Researcher: The target is an Immunity protein 30 domain-containing protein from Neisseriaceae: MKRKLVDILSNGDLSDMDKNNLILDLAEVQDSDLYMGILKYLDDKQFIKYHNIFIYALTFYPPEPLFDRAIKWIVNANFDIAHNAFNILNNIKEIDGDQVDNAFEYLTTSLHQKHEDWRSELIEETLNMFD

The starting nanobody, numbered sequentially along its chain, is: QVQLQESGGGLVQAGGSLRLSCAASGRTSTLANVGWFRQAPGKEREFVATVFLRSGILVYADFVKGRFTLSRDNAKNMVYLQMNSLKPEDTAVYYCGAEARSSEDKSVNHADYWGQGTQVTVSS

Folding the sequences together gives this model.
Amino acid sequence: MKRKLVDILSNGDLSDMDKNNLILDLAEVQDSDLYMGILKYLDDKQFIKYHNIFIYALTFYPPEPLFDRAIKWIVNANFDIAHNAFNILNNIKEIDGDQVDNAFEYLTTSLHQKHEDWRSELIEETLNMFD
Amino acid sequence: QVQLQESGGGLVQAGGSLRLSCAASGRTSTLANVGWFRQAPGKEREFVATVFLRSGILVYADFVKGRFTLSRDNAKNMVYLQMNSLKPEDTAVYYCGAEARSSEDKSVNHADYWGQGTQVTVSS
């Protein structure tokens, strides 16, 4: 796999805006090397300033492989990431029954915890997808 | 309030195909999902597939992936299960089941309304 994401991010001649635009250009054509790079570096704290653009770029790709991650982002991520996770979920066409039941349990349990109003509303809207 | 009626069961040779239909009537706007379950002799009823009516999301049990396809005709309140590459292990009574949006027991294994069932028998 080519390392297009690393090449973009390590390029000292590019502004952050230029880097974001190049990432989005690749996401619009569903570049597989970008996808694998984003998934590899989502857990890397050295790339935390890019996590918002990473998750936004993922919204251009098939959503089903991201279901479990998107459910966790609804509950745990910042406002922008959680709302992009909801957009990923809105494009799901097929999922496994165990994934649905696990998501129901996780989201319902999370509603019993204290959240800001926007997060409780987003969790409830996510549960409504399965109505 | 809601009535479910299955059709399309029968006897088929292994490798064959059947299409099951579920007609829903009554207060169908109160339903969250409509789908299929099956019960083989001596076994517990098990989830096969469902569709969430609001989102259109299709849900399948792992054992049927790639062989069974769920579809619907919203105008006719019909849900269909296309079963291909049938195996003797698929022999069971197939039930249409539906879960109310107001249900407190949210699980793919739960239904509030049931049809009477249709027999599917797959011979060797």
């Amino acid at each position: 796999m080519k390392r297009k994401l690393v090449d973009i991010l390590s390029n000292g001649d590019l502004s952050d805006m230029d880097k974001n635009n190049l990432i989005l250009d690749l996401a619009e054509v569903q570049d597989s090397d970008l996808y694998m790079g984003i998934l590899k570096y989502l857990d890397d704290k050295q790339f935390i300033k890019y996590h918002n653009i990473f998750i936004y770029a993922l919204t251009f790709y098939p959503p089903e492989p991201l279901f479990d991650r998107a459910i966790k982002w609804i509950v745990n991520a910042n406002f922008d990431i959680a709302h992009n996770a909801f957009n990923i979920l809105n494009n799901i066409k097929e999922i496994d029954g165990d994934q649905v039941d696990n998501a129901f349990e996780y989201l319902t349990t999370s509603l019993h915890q204290k959240h800001e109003d926007w997060r409780s509303e987003l969790i409830e809207e996510t549960l409504n997808m399965f109505d | 309030q809601v009535q479910l009626q299955e059709s399309g069961g029968g006897l088929v040779q292994a490798g064959g195909s059947l299409r099951l239909s579920c007609a829903a009537s009554g207060r169908t706007s109160t339903l969250a999902n409509v789908g299929w379950f099956r019960q083989a002799p001596g076994k517990e009823r098990e989830f096969v597939a469902t569709v969430f009516l609001r989102s259109g999301i299709l849900v399948y049990a792992d054992f049927v992936k790639g062989r069974f396809t769920l579809s619907r005709d919203n105008a006719k309140n019909m849900v269909y299960l296309q079963m291909n590459s049938l195996k003797p292990e698929d022999t069971a009574v197939y039930y249409c089941g539906a879960e109310a949006r107001s249900s407190e027991d949210k699980s793919v294994n739960h239904a509030d309304y049931w049809g009477q069932g249709t027999q599917v028998t797959v011979s060797s």

Modeller: All structures and outcomes here are predictions, with no measured affinities behind them.

Researcher: The first mutant is V59->L in the binder's CDR2, where valine rests against target I95 and V100. Would it hold on more firmly?

Modeller: No, it is predicted to hold less firmly, so the start remains the incumbent. The binder docks elsewhere, with L59 against target N52, I55 and Y56. The extra bulk may fit poorly in this background.

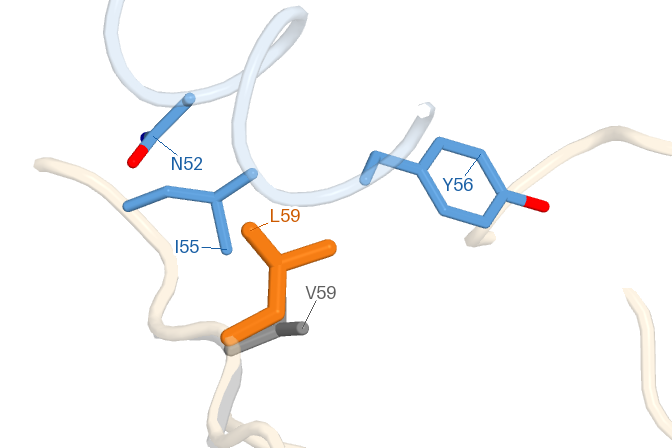
V59->L near target N52, I55 and Y56, with the old binder overlaid (old side chain gray, new orange, target blue). Here and below, any dashes link polar atoms that lie close in one sampled model; the discussion ignores those that don't recur across predictions.

Researcher: R101->H alters a CDR3 arginine lying against target D131. Is binding increased, decreased or unchanged?

Modeller: Increased, by prediction, making this the incumbent. H101 keeps that contact and adds a hydrogen bond to D131, while binder I57 gains target M129. The compact ring probably presents its donor better here.

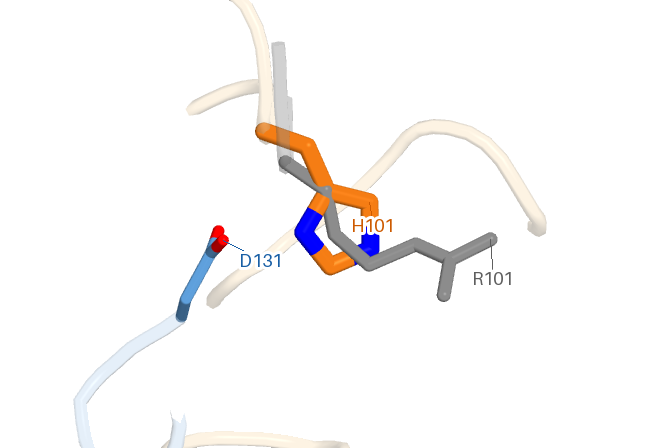
R101->H beside target D131.

Researcher: In CDR2, L58 touches target E94 and pairs its backbone with K93 and I95. Does binding drop with L58->V?

Modeller: Yes, predicted binding drops sharply. The backbone pairing survives, but the E94 contact goes, as do binder R54's salt bridge to D131 and I57's contact with M129. Valine seems too short to steady the loop.

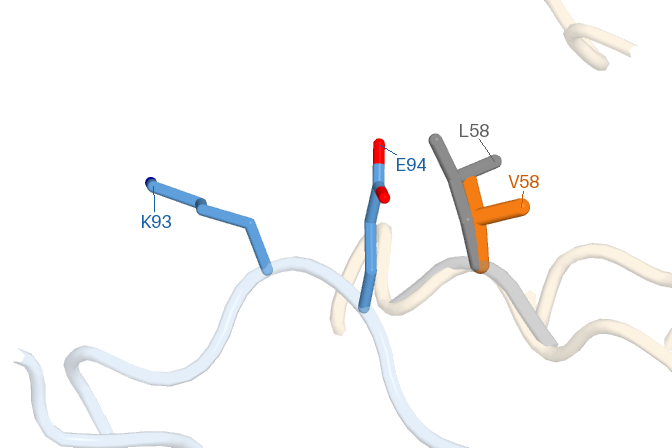
L58->V with target K93 and E94.

Researcher: V59->L returns, now alongside H101, again replacing the valine against target I95 and V100. Is the grip firmer?

Modeller: No, the modelled grip is far weaker. The binder again relocates, placing L59 on target N52 and Y56. H101 apparently does nothing to accommodate leucine.

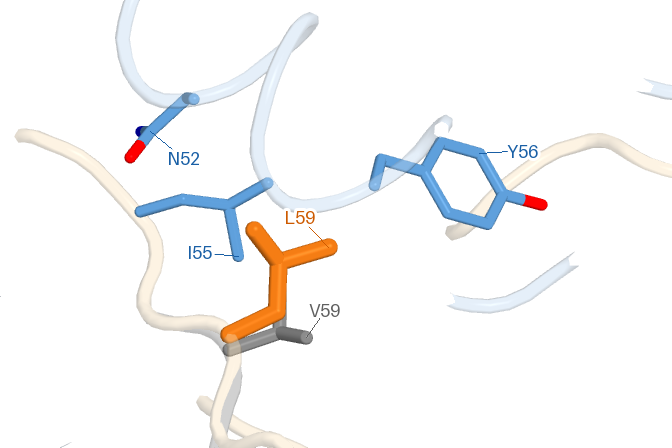
V59->L near target N52, I55 and Y56, with the old binder overlaid.

Researcher: CDR3's S107 hydrogen-bonds to target D101. How would you classify S107->P?

Modeller: Predicted binding is decreased. Proline makes no lasting contact, and the binder shifts, losing its R54 salt bridge and its contacts from I57 to target F130 and K106 to target F104. Proline has no hydrogen-bond donor and constrains the backbone, and either could matter.

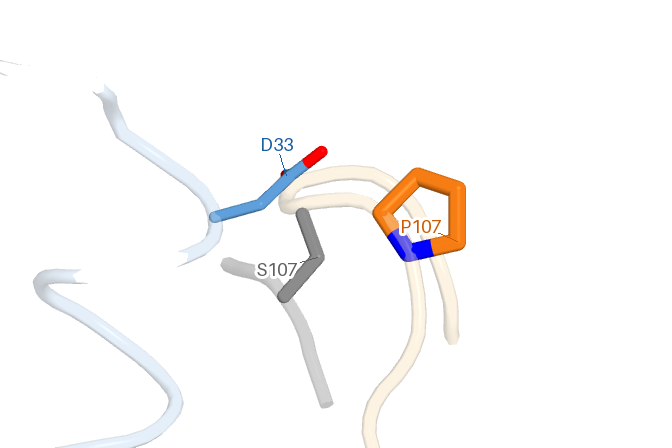
S107->P with target D33 and the old binder overlaid.

Researcher: I57 in CDR2 nestles against target I95, M129 and F130. Does I57->H lower binding?

Modeller: Yes, steeply in the prediction. The binder adopts another pose, where H57 meets target H83 and F86 and hydrogen-bonds to E125. A polar ring likely suits the original hydrophobic patch poorly.

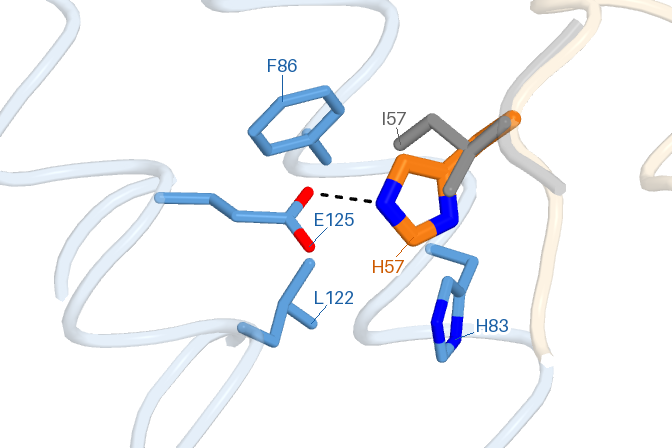
I57->H near target H83, F86, L122 and E125, with the old binder overlaid.

Researcher: Next come S55->K, G56->V and V59->S, all in CDR2. S55 touches target M129 and hydrogen-bonds to its backbone, G56 grazes K93, and V59 contacts I95 and V100. Would this hold more tightly?

Modeller: No, it is expected to hold far less tightly, and no reliable pose emerges. Losing a hydroxyl, glycine's flexibility or a hydrophobic contact could each hurt, but their effects cannot be separated.

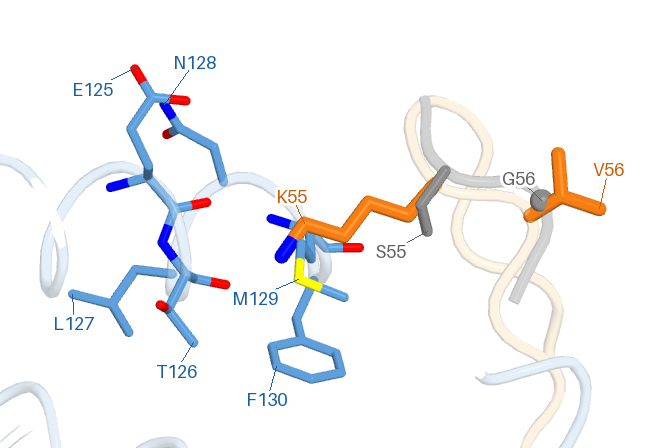
S55->K and G56->V overlaid on the earlier pose, with target residues E125 to F130.

Researcher: Consider A32->K, F52->L and K106->A. CDR1's A32 touches target D131, CDR2's F52 contacts V100 and F130, and CDR3's K106 lies on F104 and salt-bridges D131. Which way does binding go?

Modeller: Predicted binding is greatly decreased, and the pose shifts. K32 still touches D131, L52 keeps only F130, and A106 keeps only F104. Binder R54 loses its salt bridge, and I57 leaves M129 and F130. Thinner packing and lost charge pairing probably both contribute.

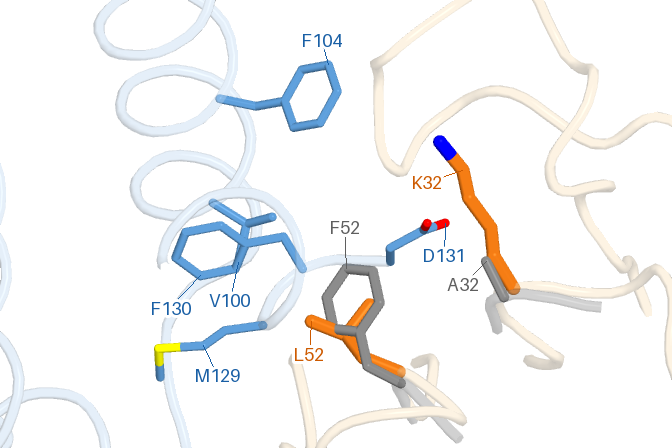
F52->L and A32->K with target V100, F104, M129, F130 and D131.

Researcher: Now I57->V, with V108->S and N109->K in CDR3. I57 contacts target I95, M129 and F130. V108 lies against G97, V100 and D101, its backbone bonding to D101, which N109 brushes. Does binding fall?

Modeller: Yes, it is computed to fall heavily, leaving the placement uncertain. Shrinking side chains in both loops may leave gaps, though no single edit can be blamed.

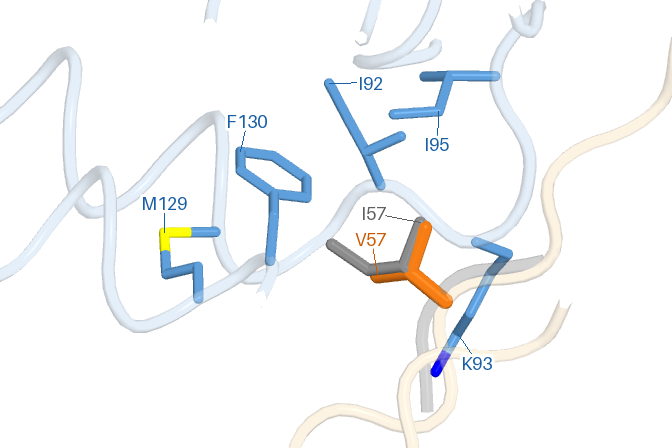
I57->V with target I92, K93, I95, M129 and F130.

Researcher: Would H101->K, replacing the histidine hydrogen-bonded to target D131, give a firmer hold?

Modeller: No, the predicted hold is far weaker, with no dependable pose. Opposite charge alone is evidently insufficient, and this design may rely on histidine's particular geometry.

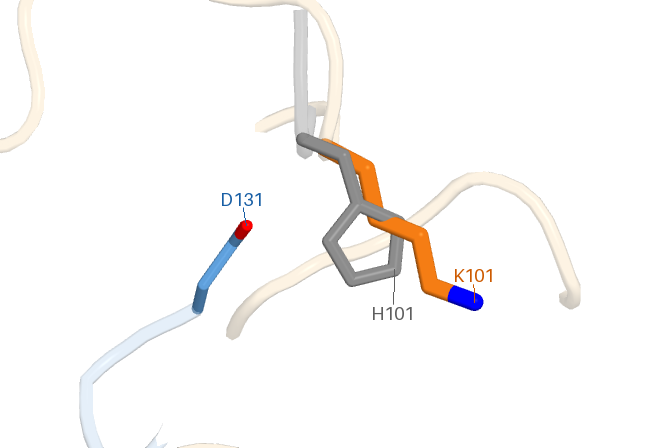
H101->K overlaid on the earlier pose, beside target D131.

Researcher: What is the effect of G56->D, at the glycine that grazes target K93?

Modeller: Modelled binding is decreased. D56 also just skims K93, so the contacts don't explain the loss. The turn may prefer glycine's flexibility.

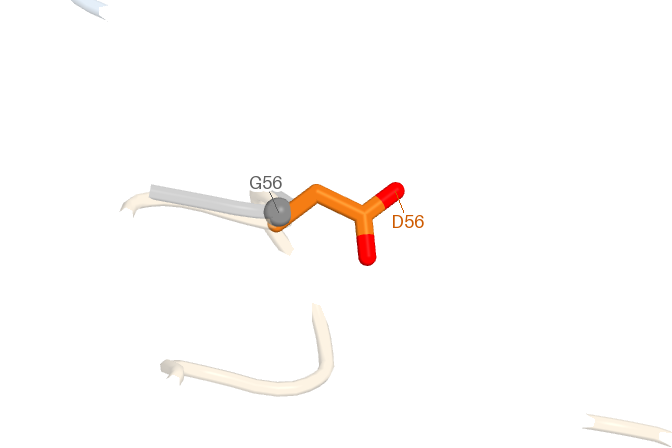
G56->D, with no target residue close enough to draw.

Researcher: F52->R replaces the ring against target V100 and F130. Does binding suffer?

Modeller: Yes, severely in the prediction, and the binder finds no convincing position. Burying a charge among those hydrophobic residues is probably costly.

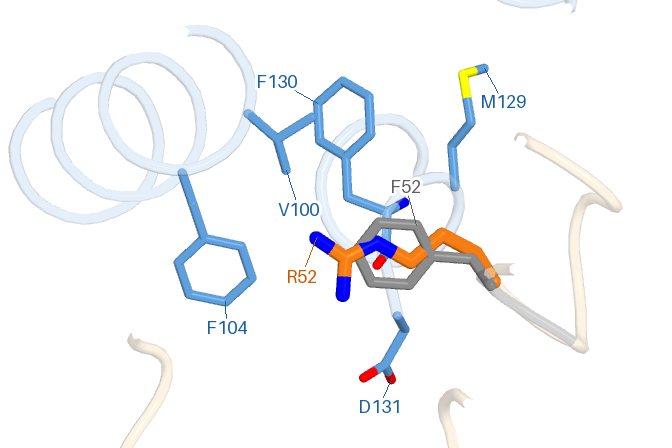
F52->R with target V100, F104, M129, F130 and D131.

Researcher: CDR2's R54 salt-bridges target D131. Would R54->L bind more firmly?

Modeller: No, far less firmly by prediction, without a trustworthy pose. Leucine can neither pair charges nor donate a side-chain hydrogen bond, which likely matters at the target's acidic end.

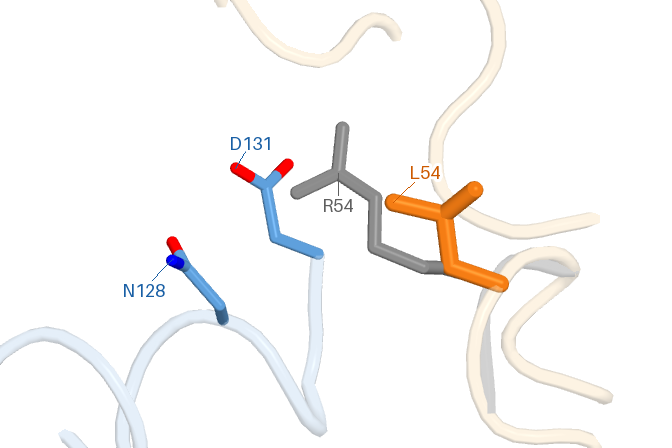
R54->L overlaid on the earlier pose, with target N128 and D131.

Researcher: Take E99->R, A100->S and V108->H in CDR3. E99 and A100 make no persistent contact, while V108 touches target G97, V100 and D101. Is binding up, down or unchanged?

Modeller: Up, as modelled, and this becomes the incumbent. R99 salt-bridges target D131 and hydrogen-bonds to F130's backbone, while S100 stays uninvolved. H108 keeps the backbone bond to D101 and adds hydrogen bonds to D101 and G97's backbone. Binder V59 gains target D96, although R54's salt bridge, H101's hydrogen bond and Y60's backbone bond to G97 disappear. Reversing a charge near D131 plausibly helps, but the edits share the credit.

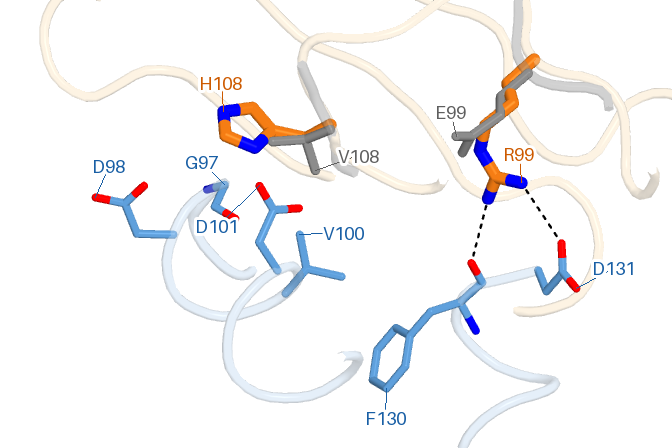
V108->H and E99->R with target G97, D98, V100, D101, F130 and D131.

Researcher: Next are A32->Y, F52->L and H108->K. A32 touches target D131, F52 contacts V100 and F130, and H108 bonds to G97 and D101. Does binding drop?

Modeller: Yes, the predicted drop is large, and no pose is credible. Both mutants carrying L52 fare badly, hinting that the ring matters, but both also enlarge A32 and alter CDR3.

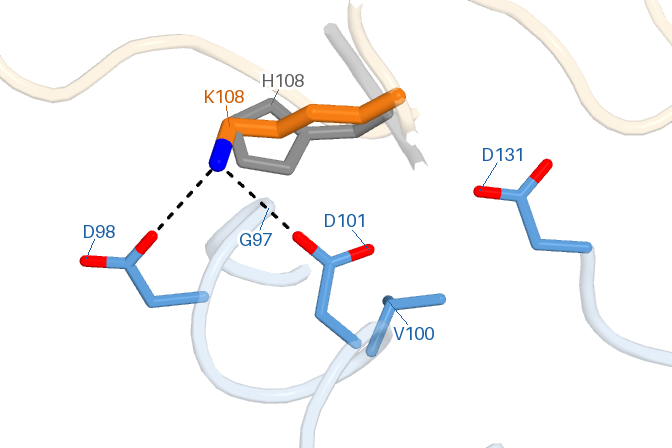
H108->K with target G97, D98, V100, D101 and D131.

Researcher: What about S29->F, H101->K and H108->V? CDR1's S29 has no lasting contact, H101 now only brushes target D131, and H108 bonds to G97 and D101. Is the hold firmer?

Modeller: No, it is predicted to be about as firm, so the incumbent stays. F29 makes no regular contact, and K101 only brushes D131. V108 touches G97 and V100 and keeps the backbone bond to D101. Binder Y60 regains its bond to G97, while V59 loses D96. Lysine may be tolerated at 101 now because R99 engages D131.

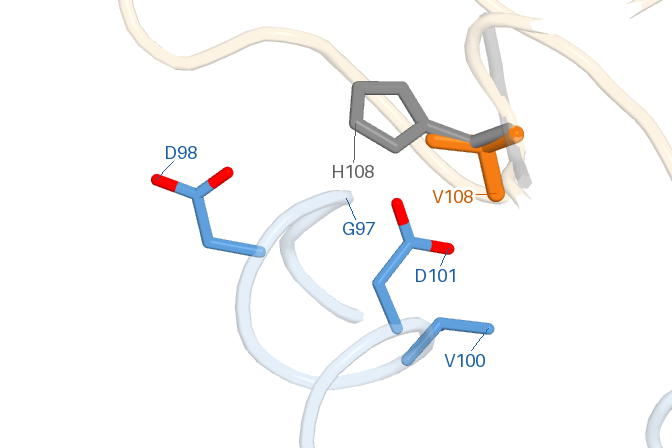
H108->V with target G97, D98, V100 and D101.

Researcher: V34->M comes with V59->L. CDR1's V34 has no stable target contact, and V59 touches target I95, D96 and V100. How do you classify the effect?

Modeller: Predicted binding is increased, giving a new incumbent. L59 stays at the site, against I95, G97 and V100, while M34 makes no stable contact. Binder H108 gains target D98, and I57 loses I95. Leucine hurt earlier, so its fit probably depends on M34, the remodelled CDR3 or both.

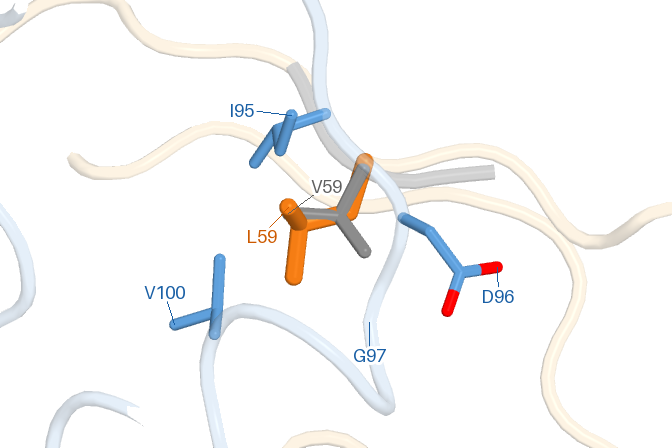
V59->L with target I95, D96, G97 and V100.

Researcher: R54 now lies against target D131 and hydrogen-bonds to its backbone. Does binding drop with R54->H?

Modeller: Yes, computed binding drops sharply. H54 only skims N128 and D131. Like leucine, histidine seems to lack the reach and charge that suit this position.

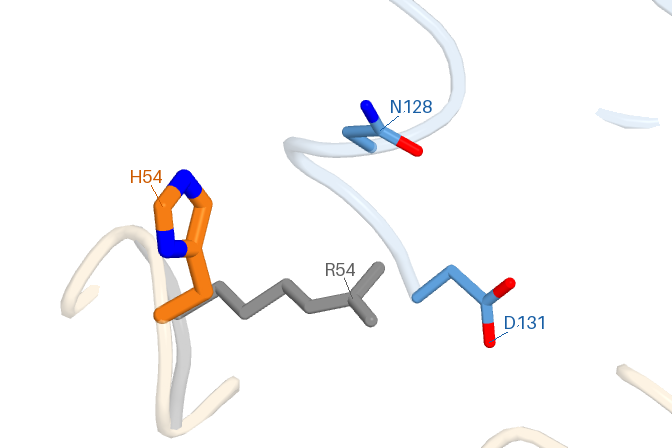
R54->H with target N128 and D131.

Researcher: Which design is best overall, and what does this target want?

Modeller: The best carries V34->M, V59->L, E99->R, A100->S, R101->H and V108->H. It is predicted to bind far better than the start, with a confidently modelled interface: QVQLQESGGGLVQAGGSLRLSCAASGRTSTLANMGWFRQAPGKEREFVATVFLRSGILLYADFVKGRFTLSRDNAKNMVYLQMNSLKPEDTAVYYCGARSHSSEDKSHNHADYWGQGTQVTVSS

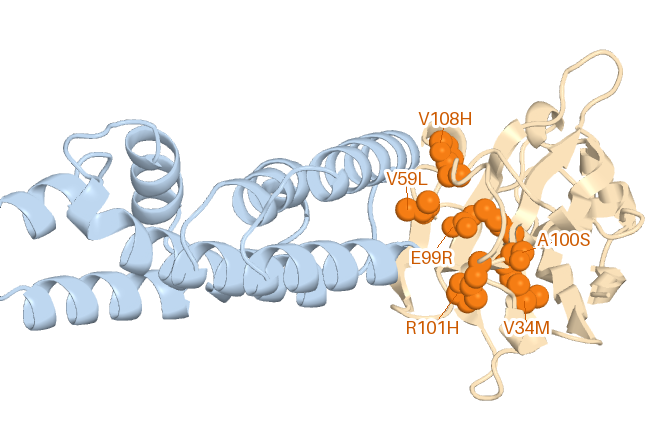
The final complex, target pale blue and binder pale orange, with side chains changed from the start as orange spheres.

Modeller: The predictions favor hydrophobic CDR2 side chains against target I95, V100, M129 and F130: aromatic F52, I57, and valine or, in the right background, leucine at 59. Binder L58 should keep both its backbone pairing with target K93 and I95 and its reach to E94.

Around target D131, they favor long, positive side chains at binder 54, 99 and 106, with histidine the safer choice at 101. Target D101 suits a donor such as S107 and a backbone bond from binder 108, where histidine and valine both appear workable.

They disfavor polar or charged replacements at binder 52 and 57, shorter residues at 54 and 58, aspartate at 56 and proline at 107. At 59 and 101, the predicted effect of an edit depends on the rest of the design.